Scientist: The target is the HTH-type transcriptional regulator CymR from Planctomycetia: MKFSQTVSYALQAILQLAEANSDAPVPCSRLAERGRMPERFLLQILRNLVTKGILRSTRGVDGGYTLVRSPDEITLLDLVEAIEGPLLPGDPVSETFAEPIRGKLDHLLAEVNGGIREKLQSVSITQFTQTG

The starting minibinder is: GLRRRLAALQIELTVVQGELRYNQAYEAYILAKLEKIRLYPENSQPEDEAIARAALANNRKMQAQNRGLIAEAKKDIVETKAKIAAGLDDGKD

A model of the two together, with the target as the first chain:
């Protein structure tokens, strides 16, 4: 399992927002500077997260981004699926295998995917706000 | 300054180009999944096609966003290099 750059930057920004006492919006430029992320790329990521209902944007001179929900209510699965879409099972080299082996491999990979989904769903972003 | 801005634009271009390559590979994976659902429907669940098509639509939207950022960064790099060549770089822009 490997996070894309988009998922990694999204997580970095969300962790900053979780630690900023979520009532005050944080502008994209501040998030990008603190996270050492390219600002225009991060801006697109934040806009996507607003569209997916994870963030709220506020316009104006004091505007920026806030979390829509408590950090305890945002899971790693929410973040991954907001960025990459629904998490898909692995795919065996099914052209190499005849039945019943192909079916058994497909079932195994679906079970592995289900386990990954369950684990990511069980982890809130709060678990990472106090890293040492 | 203009040279600091150029360096930042070049980093942005590198990052977003890498993300486009990642998304293109993921698109290929999603398309292969859809083809296997078509060829071997007995090996899939009823919802698998809809899930894969949603992932595909999301992936293609992300690629479009990646391409837009790449085009804009390339344009800004050309403009910034032209300003530097014209002697406008004093380290403060």
């Amino acid at each position: 399992m490997k996070f894309s750059q988009t998922v990694s930057y999204a997580l970095q920004a969300i962790l900053q927002l979780a630690e900023a006492n979520s009532d005050a919006p944080v502008p994209c430029s501040r998030l990008a500077e603190r996270g050492r992320m390219p600002e225009r790329f991060l801006l697109q990521i934040l806009r996507n997260l607003v569209t997916k209902g994870i963030l709220r944007s506020t316009r104006g001179v004091d505007g920026g981004y806030t979390l829509v929900r408590s950090p305890d209510e945002i899971t790693l699965l929410d973040l991954v699926e907001a960025i990459e879409g629904p998490l898909l099972p692995g795919d065996p080299v099914s052209e190499t295998f005849a039945e019943p082996i192909r079916g058994k491999l497909d079932h195994l990979l679906a079970e592995v995917n289900g386990g990954i989904r369950e684990k990511l769903q069980s982890v809130s972003i709060t678990q990472f706000t106090q890293t040492g | 300054g203009l040279r600091r801005r150029l360096a930042a634009l070049q980093i942005e271009l590198t990052v977003v180009q890498g993300e486009l390559r990642y998304n293109q590979a993921y698109e290929a994976y999603i398309l292969a999944k859809l083809e296997k659902i078509r060829l071997y429907p007995e090996n899939s669940q009823p919802e698998d096609e809809a899930i894969a098509r949603a992932a595909l639509a999301n992936n293609r939207k992300m690629q479009a966003q990646n391409r837009g950022l790449i085009a804009e960064a390339k344009k800004d790099i050309v403009e910034t290099k032209a300003k530097i060549a014209a002697g406008l770089d004093d380290g403060k822009d």

Colleague: Every structure and outcome here is computed, and none is measured.

Scientist: With the starting binder as the template, does A32Y undermine what it already does well?

Colleague: Yes, predicted binding falls sharply. Binder A32, on helix 1, only grazes target D91, and with tyrosine no reliable complex emerges. There may be too little room for a ring.

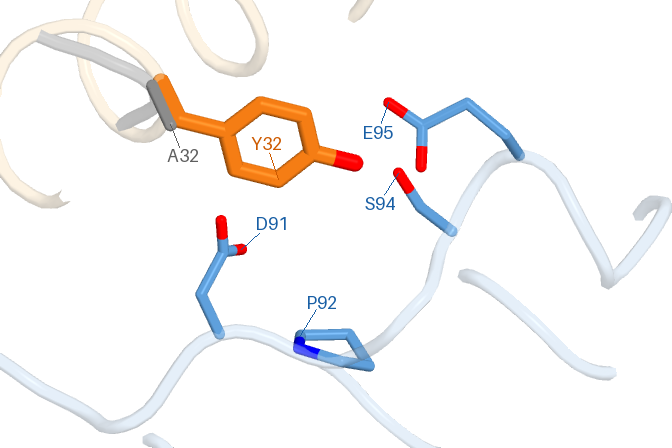
A32Y overlaid on the template's pose, with the old side chain gray, the new one orange, and target D91, P92, S94 and E95 blue. In every panel, a dashed line is a polar contact in that particular model; the text goes by what most predictions agree on, which may be fewer bonds.

Scientist: Does N43I compromise recognition of the target?

Colleague: Yes, predicted recognition suffers badly. N43, in a binder loop, hydrogen-bonds to target E99. Isoleucine's side chain cannot make that bond, which may be why the variant has no dependable placement.

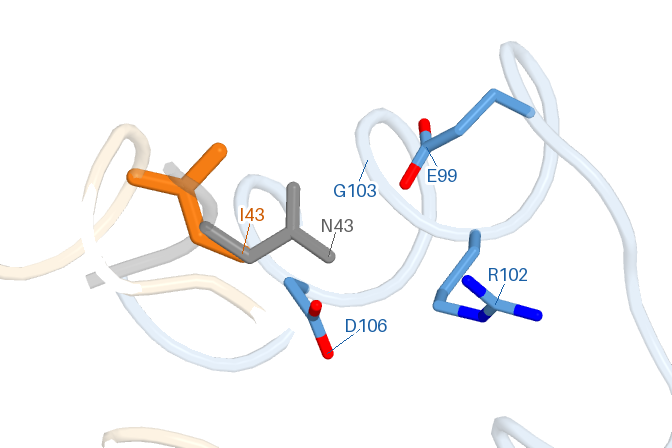
N43I overlaid on the template's pose, with target E99, R102, G103 and D106.

Scientist: What is your verdict on D76Y: a help, a hindrance, or neither?

Colleague: A large predicted hindrance. Binder D76, on helix 2, forms a salt bridge with target R40. Tyrosine removes the negative charge and adds bulk, and either could explain why the binding mode becomes uncertain.

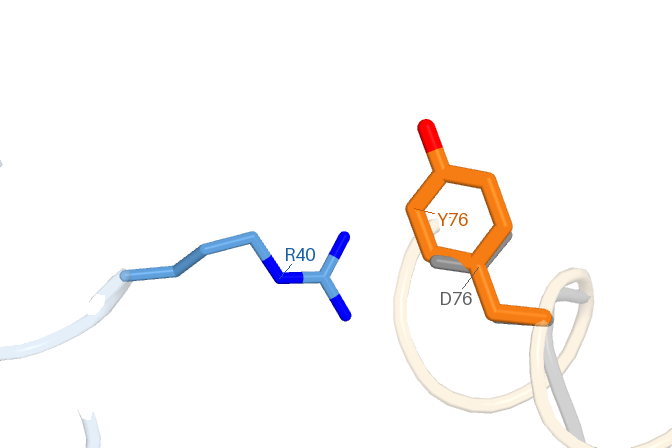
D76Y overlaid on the template's pose, with target R40.

Scientist: Does E12W undermine the template?

Colleague: Yes, severely, in the prediction. Binder E12, on helix 1, rests against target P38 and R40 and pairs with the arginine's charge. Tryptophan gives no convincing complex, suggesting that a broad ring cannot replace that pairing.

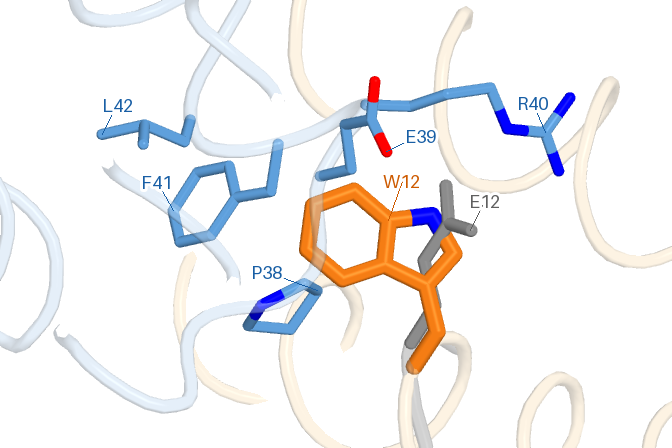
E12W overlaid on the template's pose, with target P38, R40 and F41.

Scientist: Does Q65N compromise recognition?

Colleague: Yes, modelled recognition is far poorer. Binder Q65, on helix 2, lies against target Q44 and hydrogen-bonds to target N48. Asparagine, one carbon shorter, merely brushes Q44, so reach seems to matter. The binder's Y40 and N43 also lose their respective contacts with target R102 and E99.

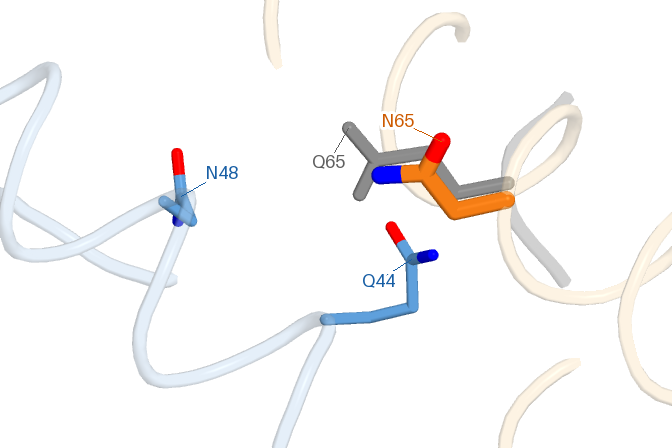
Q65N with target Q44 and N48.

Scientist: Is A73Y a help, a hindrance, or neither?

Colleague: A major hindrance to predicted binding. Binder A73, on helix 2, just reaches target R40, and the tyrosine variant cannot be placed reliably. The ring might crowd that arginine's salt bridges.

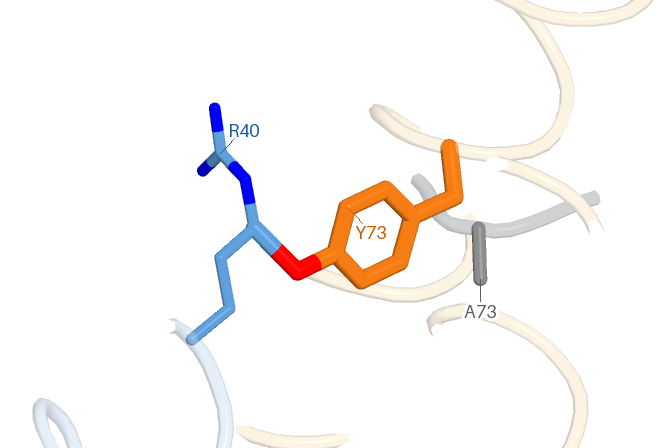
A73Y with target R40.

Scientist: Does K92D undermine what the template does well?

Colleague: No, it builds on it with a large predicted gain and becomes the template. Neither residue at this binder loop position keeps contact with the target. Elsewhere, binder Y26 and K33 now meet target L88, and K33 replaces binder Y29 in bonding to the target's P89 backbone. Binder Y40 and N43 let go of target R102 and E99. Reversing the charge may act indirectly, but local contacts do not explain the gain.

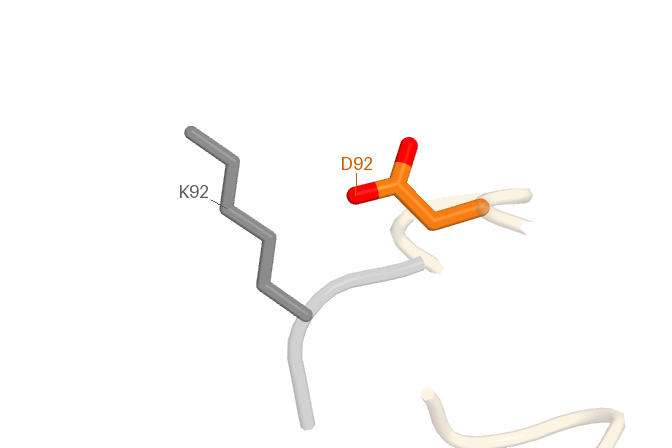
K92D with the old binder overlaid on the new pose and no target residue near enough to draw.

Scientist: With K92D carried forward, does E19D compromise recognition?

Colleague: No, predicted recognition is essentially unaffected, and the template stays. Binder E19, on helix 1, hydrogen-bonds to target T6 and the backbone of Q5 and T6, while touching Q5 and F41. The shorter aspartate keeps the charge, one T6 bond and the F41 contact, which apparently suffices.

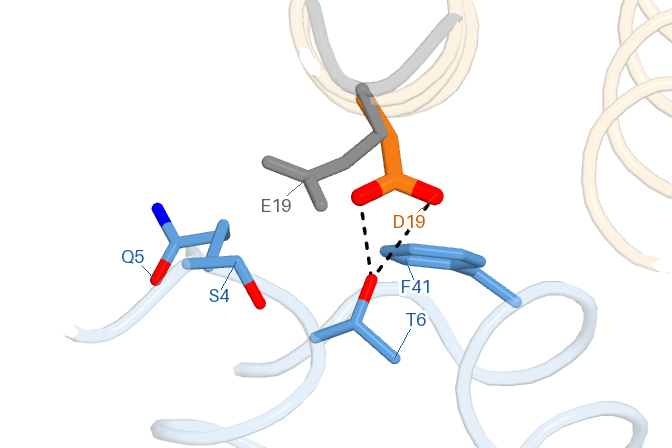
E19D with target S4, Q5, T6 and F41.

Scientist: What is your verdict on D48N?

Colleague: Neither help nor hindrance in the prediction, so D48 stays. Both residues at this helix 2 position sit against target P89. They are similar in shape, and that contact seems not to need a charge.

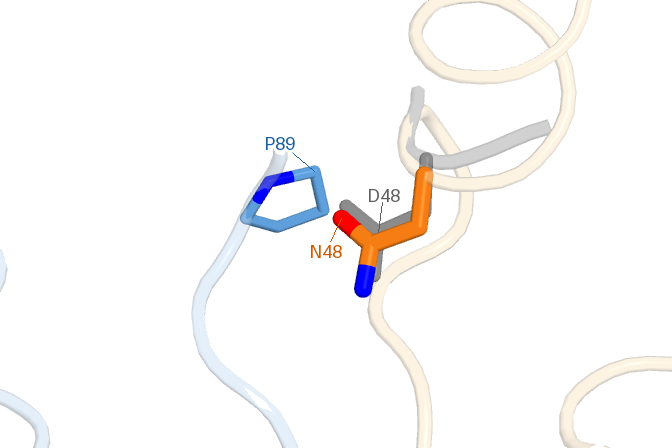
D48N with target P89.

Scientist: Does N58E undermine the template's strengths?

Colleague: Yes, computed binding is far worse. Binder N58, on helix 2, hydrogen-bonds to target K52 and the backbone of I83 and E84, and lies against G85. Glutamate holds no lasting contact, perhaps because it is longer and cannot donate hydrogen bonds to backbone carbonyls. Binder K33 also loses target L88 and P89, and binder D48 loses P89.

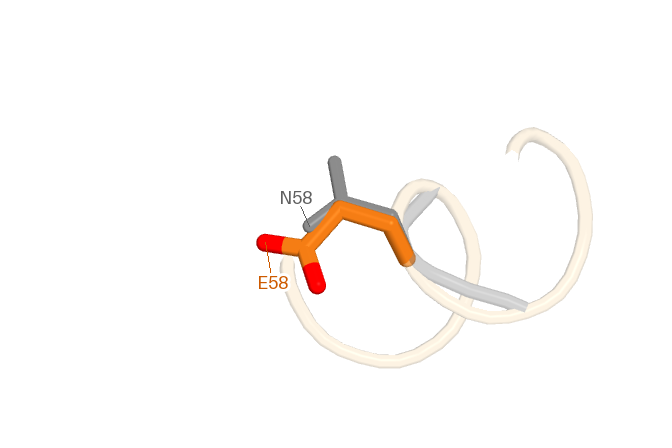
N58E with the old binder overlaid on the new pose and no target residue near enough to draw.

Scientist: Does A64G compromise recognition?

Colleague: Yes, predicted recognition declines. Neither residue at this helix 2 position steadily touches the target, so contacts offer no explanation. Glycine's flexibility may destabilize the helix beside binder Q65.

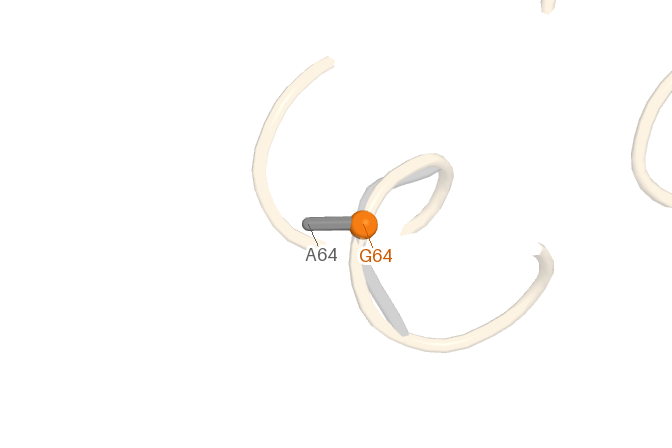
A64G with no target residue near enough to draw.

Scientist: Would you call E19N a help, a hindrance, or neither?

Colleague: A predicted hindrance. Asparagine keeps a bond to target T6 and contact with F41, but loses glutamate's backbone bonds and Q5 contact. Aspartate does the same without a penalty, so the missing negative charge is the likelier cause. An acid may suit the start of the target helix at Q5 and T6, where backbone NH groups tend to be exposed.

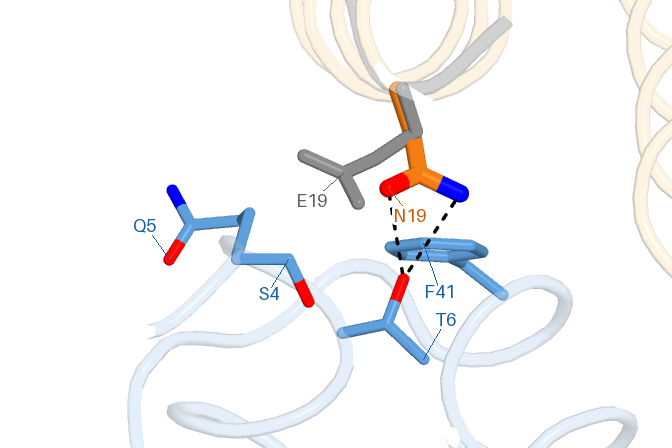
E19N with target S4, Q5, T6 and F41.

Scientist: Does E12Y undermine the template?

Colleague: Yes, expected binding drops steeply. Where glutamate meets target P38 and forms a salt bridge with R40, tyrosine leaves no trustworthy arrangement. As in the tryptophan round, lost charge and added bulk are both plausible causes.

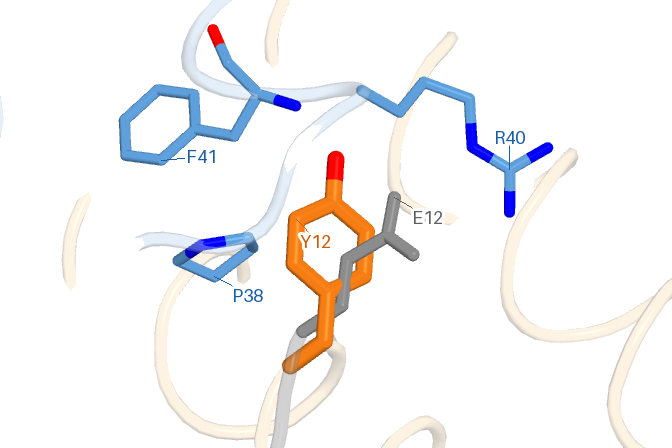
E12Y overlaid on the template's pose, with target P38, R40 and F41.

Scientist: Does N58I compromise recognition?

Colleague: Yes, heavily, by the prediction. Isoleucine touches target E84 and G85 but makes none of asparagine's hydrogen bonds. Binder Y26 and K33 also lose target L88, and binder N43 loses target P92. Together with N58E, this suggests that the site prefers a compact amide that both donates and accepts bonds.

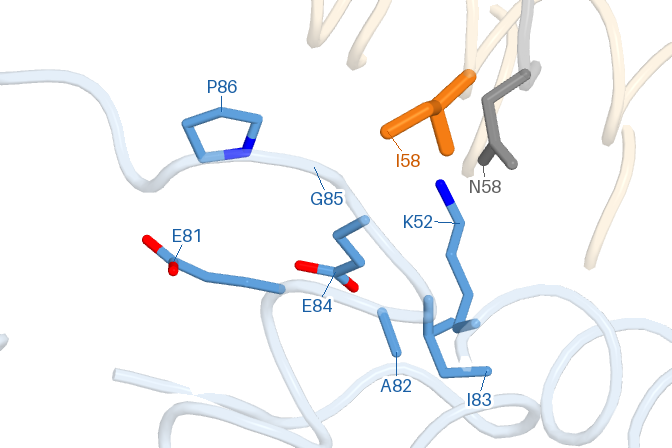
N58I with target K52, I83, E84 and G85.

Scientist: And your verdict on K33Y?

Colleague: A help to predicted binding, so it joins the template. Binder K33, on helix 1, touches target L88, bonds to the P89 backbone and forms a salt bridge with D91. Tyrosine instead lies along the whole target loop from L88 to P92, whose leucine, prolines and glycine plausibly suit a flat ring. Binder Y29 gains contact with target D91 and P92, including a hydrogen bond to D91, while binder Y26 and N43 lose L88 and P92 respectively.

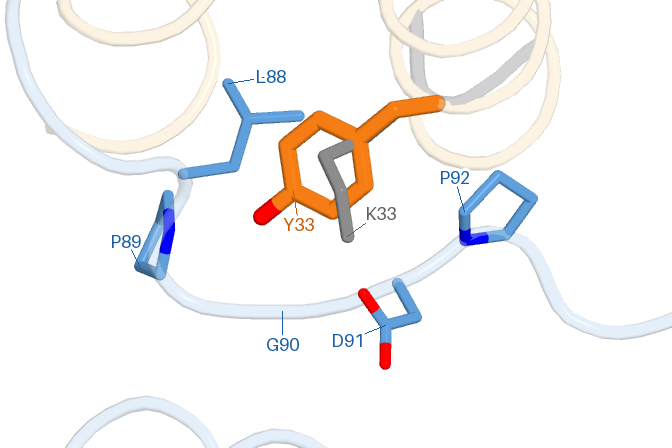
K33Y with the old binder overlaid on the new pose, beside target L88, P89, G90, D91 and P92.

Scientist: Does Y22I undermine this updated template?

Colleague: No, it keeps pace in the prediction, and Y22 stays. That helix 1 tyrosine rests on target S4 and E84. Isoleucine meets target K2 instead, and binder Y26 regains target L88, so the gains may offset the losses.

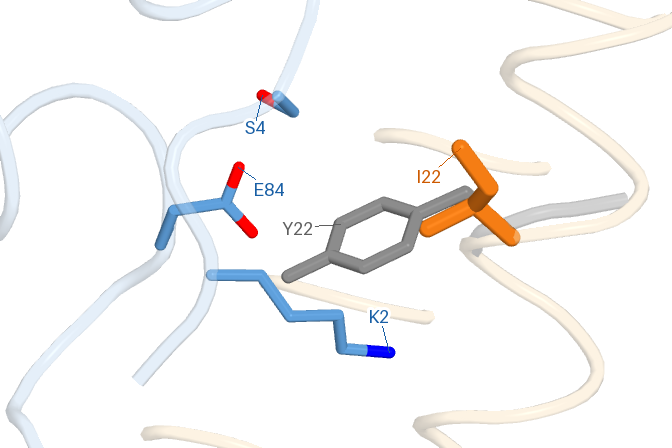
Y22I with target K2, S4 and E84.

Scientist: Which design comes out best overall?

Colleague: The K33Y/K92D variant, which has a confidently modelled interface and is predicted to bind far better than the start: GLRRRLAALQIELTVVQGELRYNQAYEAYILAYLEKIRLYPENSQPEDEAIARAALANNRKMQAQNRGLIAEAKKDIVETKAKIAAGLDDGDD

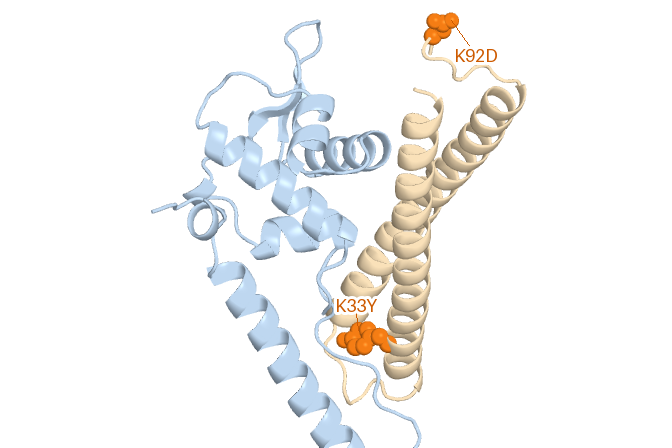
The whole final complex, with the target pale blue, the binder pale orange and the K33Y/K92D side chains as orange spheres.

Scientist: So what does this target want from a binder?

Colleague: The predictions favor acids at binder positions 12 and 76 to pair with target R40, and either glutamate or aspartate at 19 near target T6. They favor asparagine at 58 for target K52 and the I83 and E84 backbone, glutamine at 65 to reach target N48, and asparagine at 43, which bonds to target E99 and D106 in the final model. Tyrosine at binder 33 covers the target's L88 to P92 loop. Binder V15, V16 and L69 add nonpolar contact with target F41, though no round tests them.

Away from the interface, the predictions prefer aspartate to lysine at binder 92, for unclear reasons. Within it, binder positions 22 and 48 tolerate the changes tried. The predictions argue against aromatic bulk at 12, 32, 73 and 76, isoleucine at 43 or 58, glutamate at 58, asparagine at 19 or 65, and glycine at 64.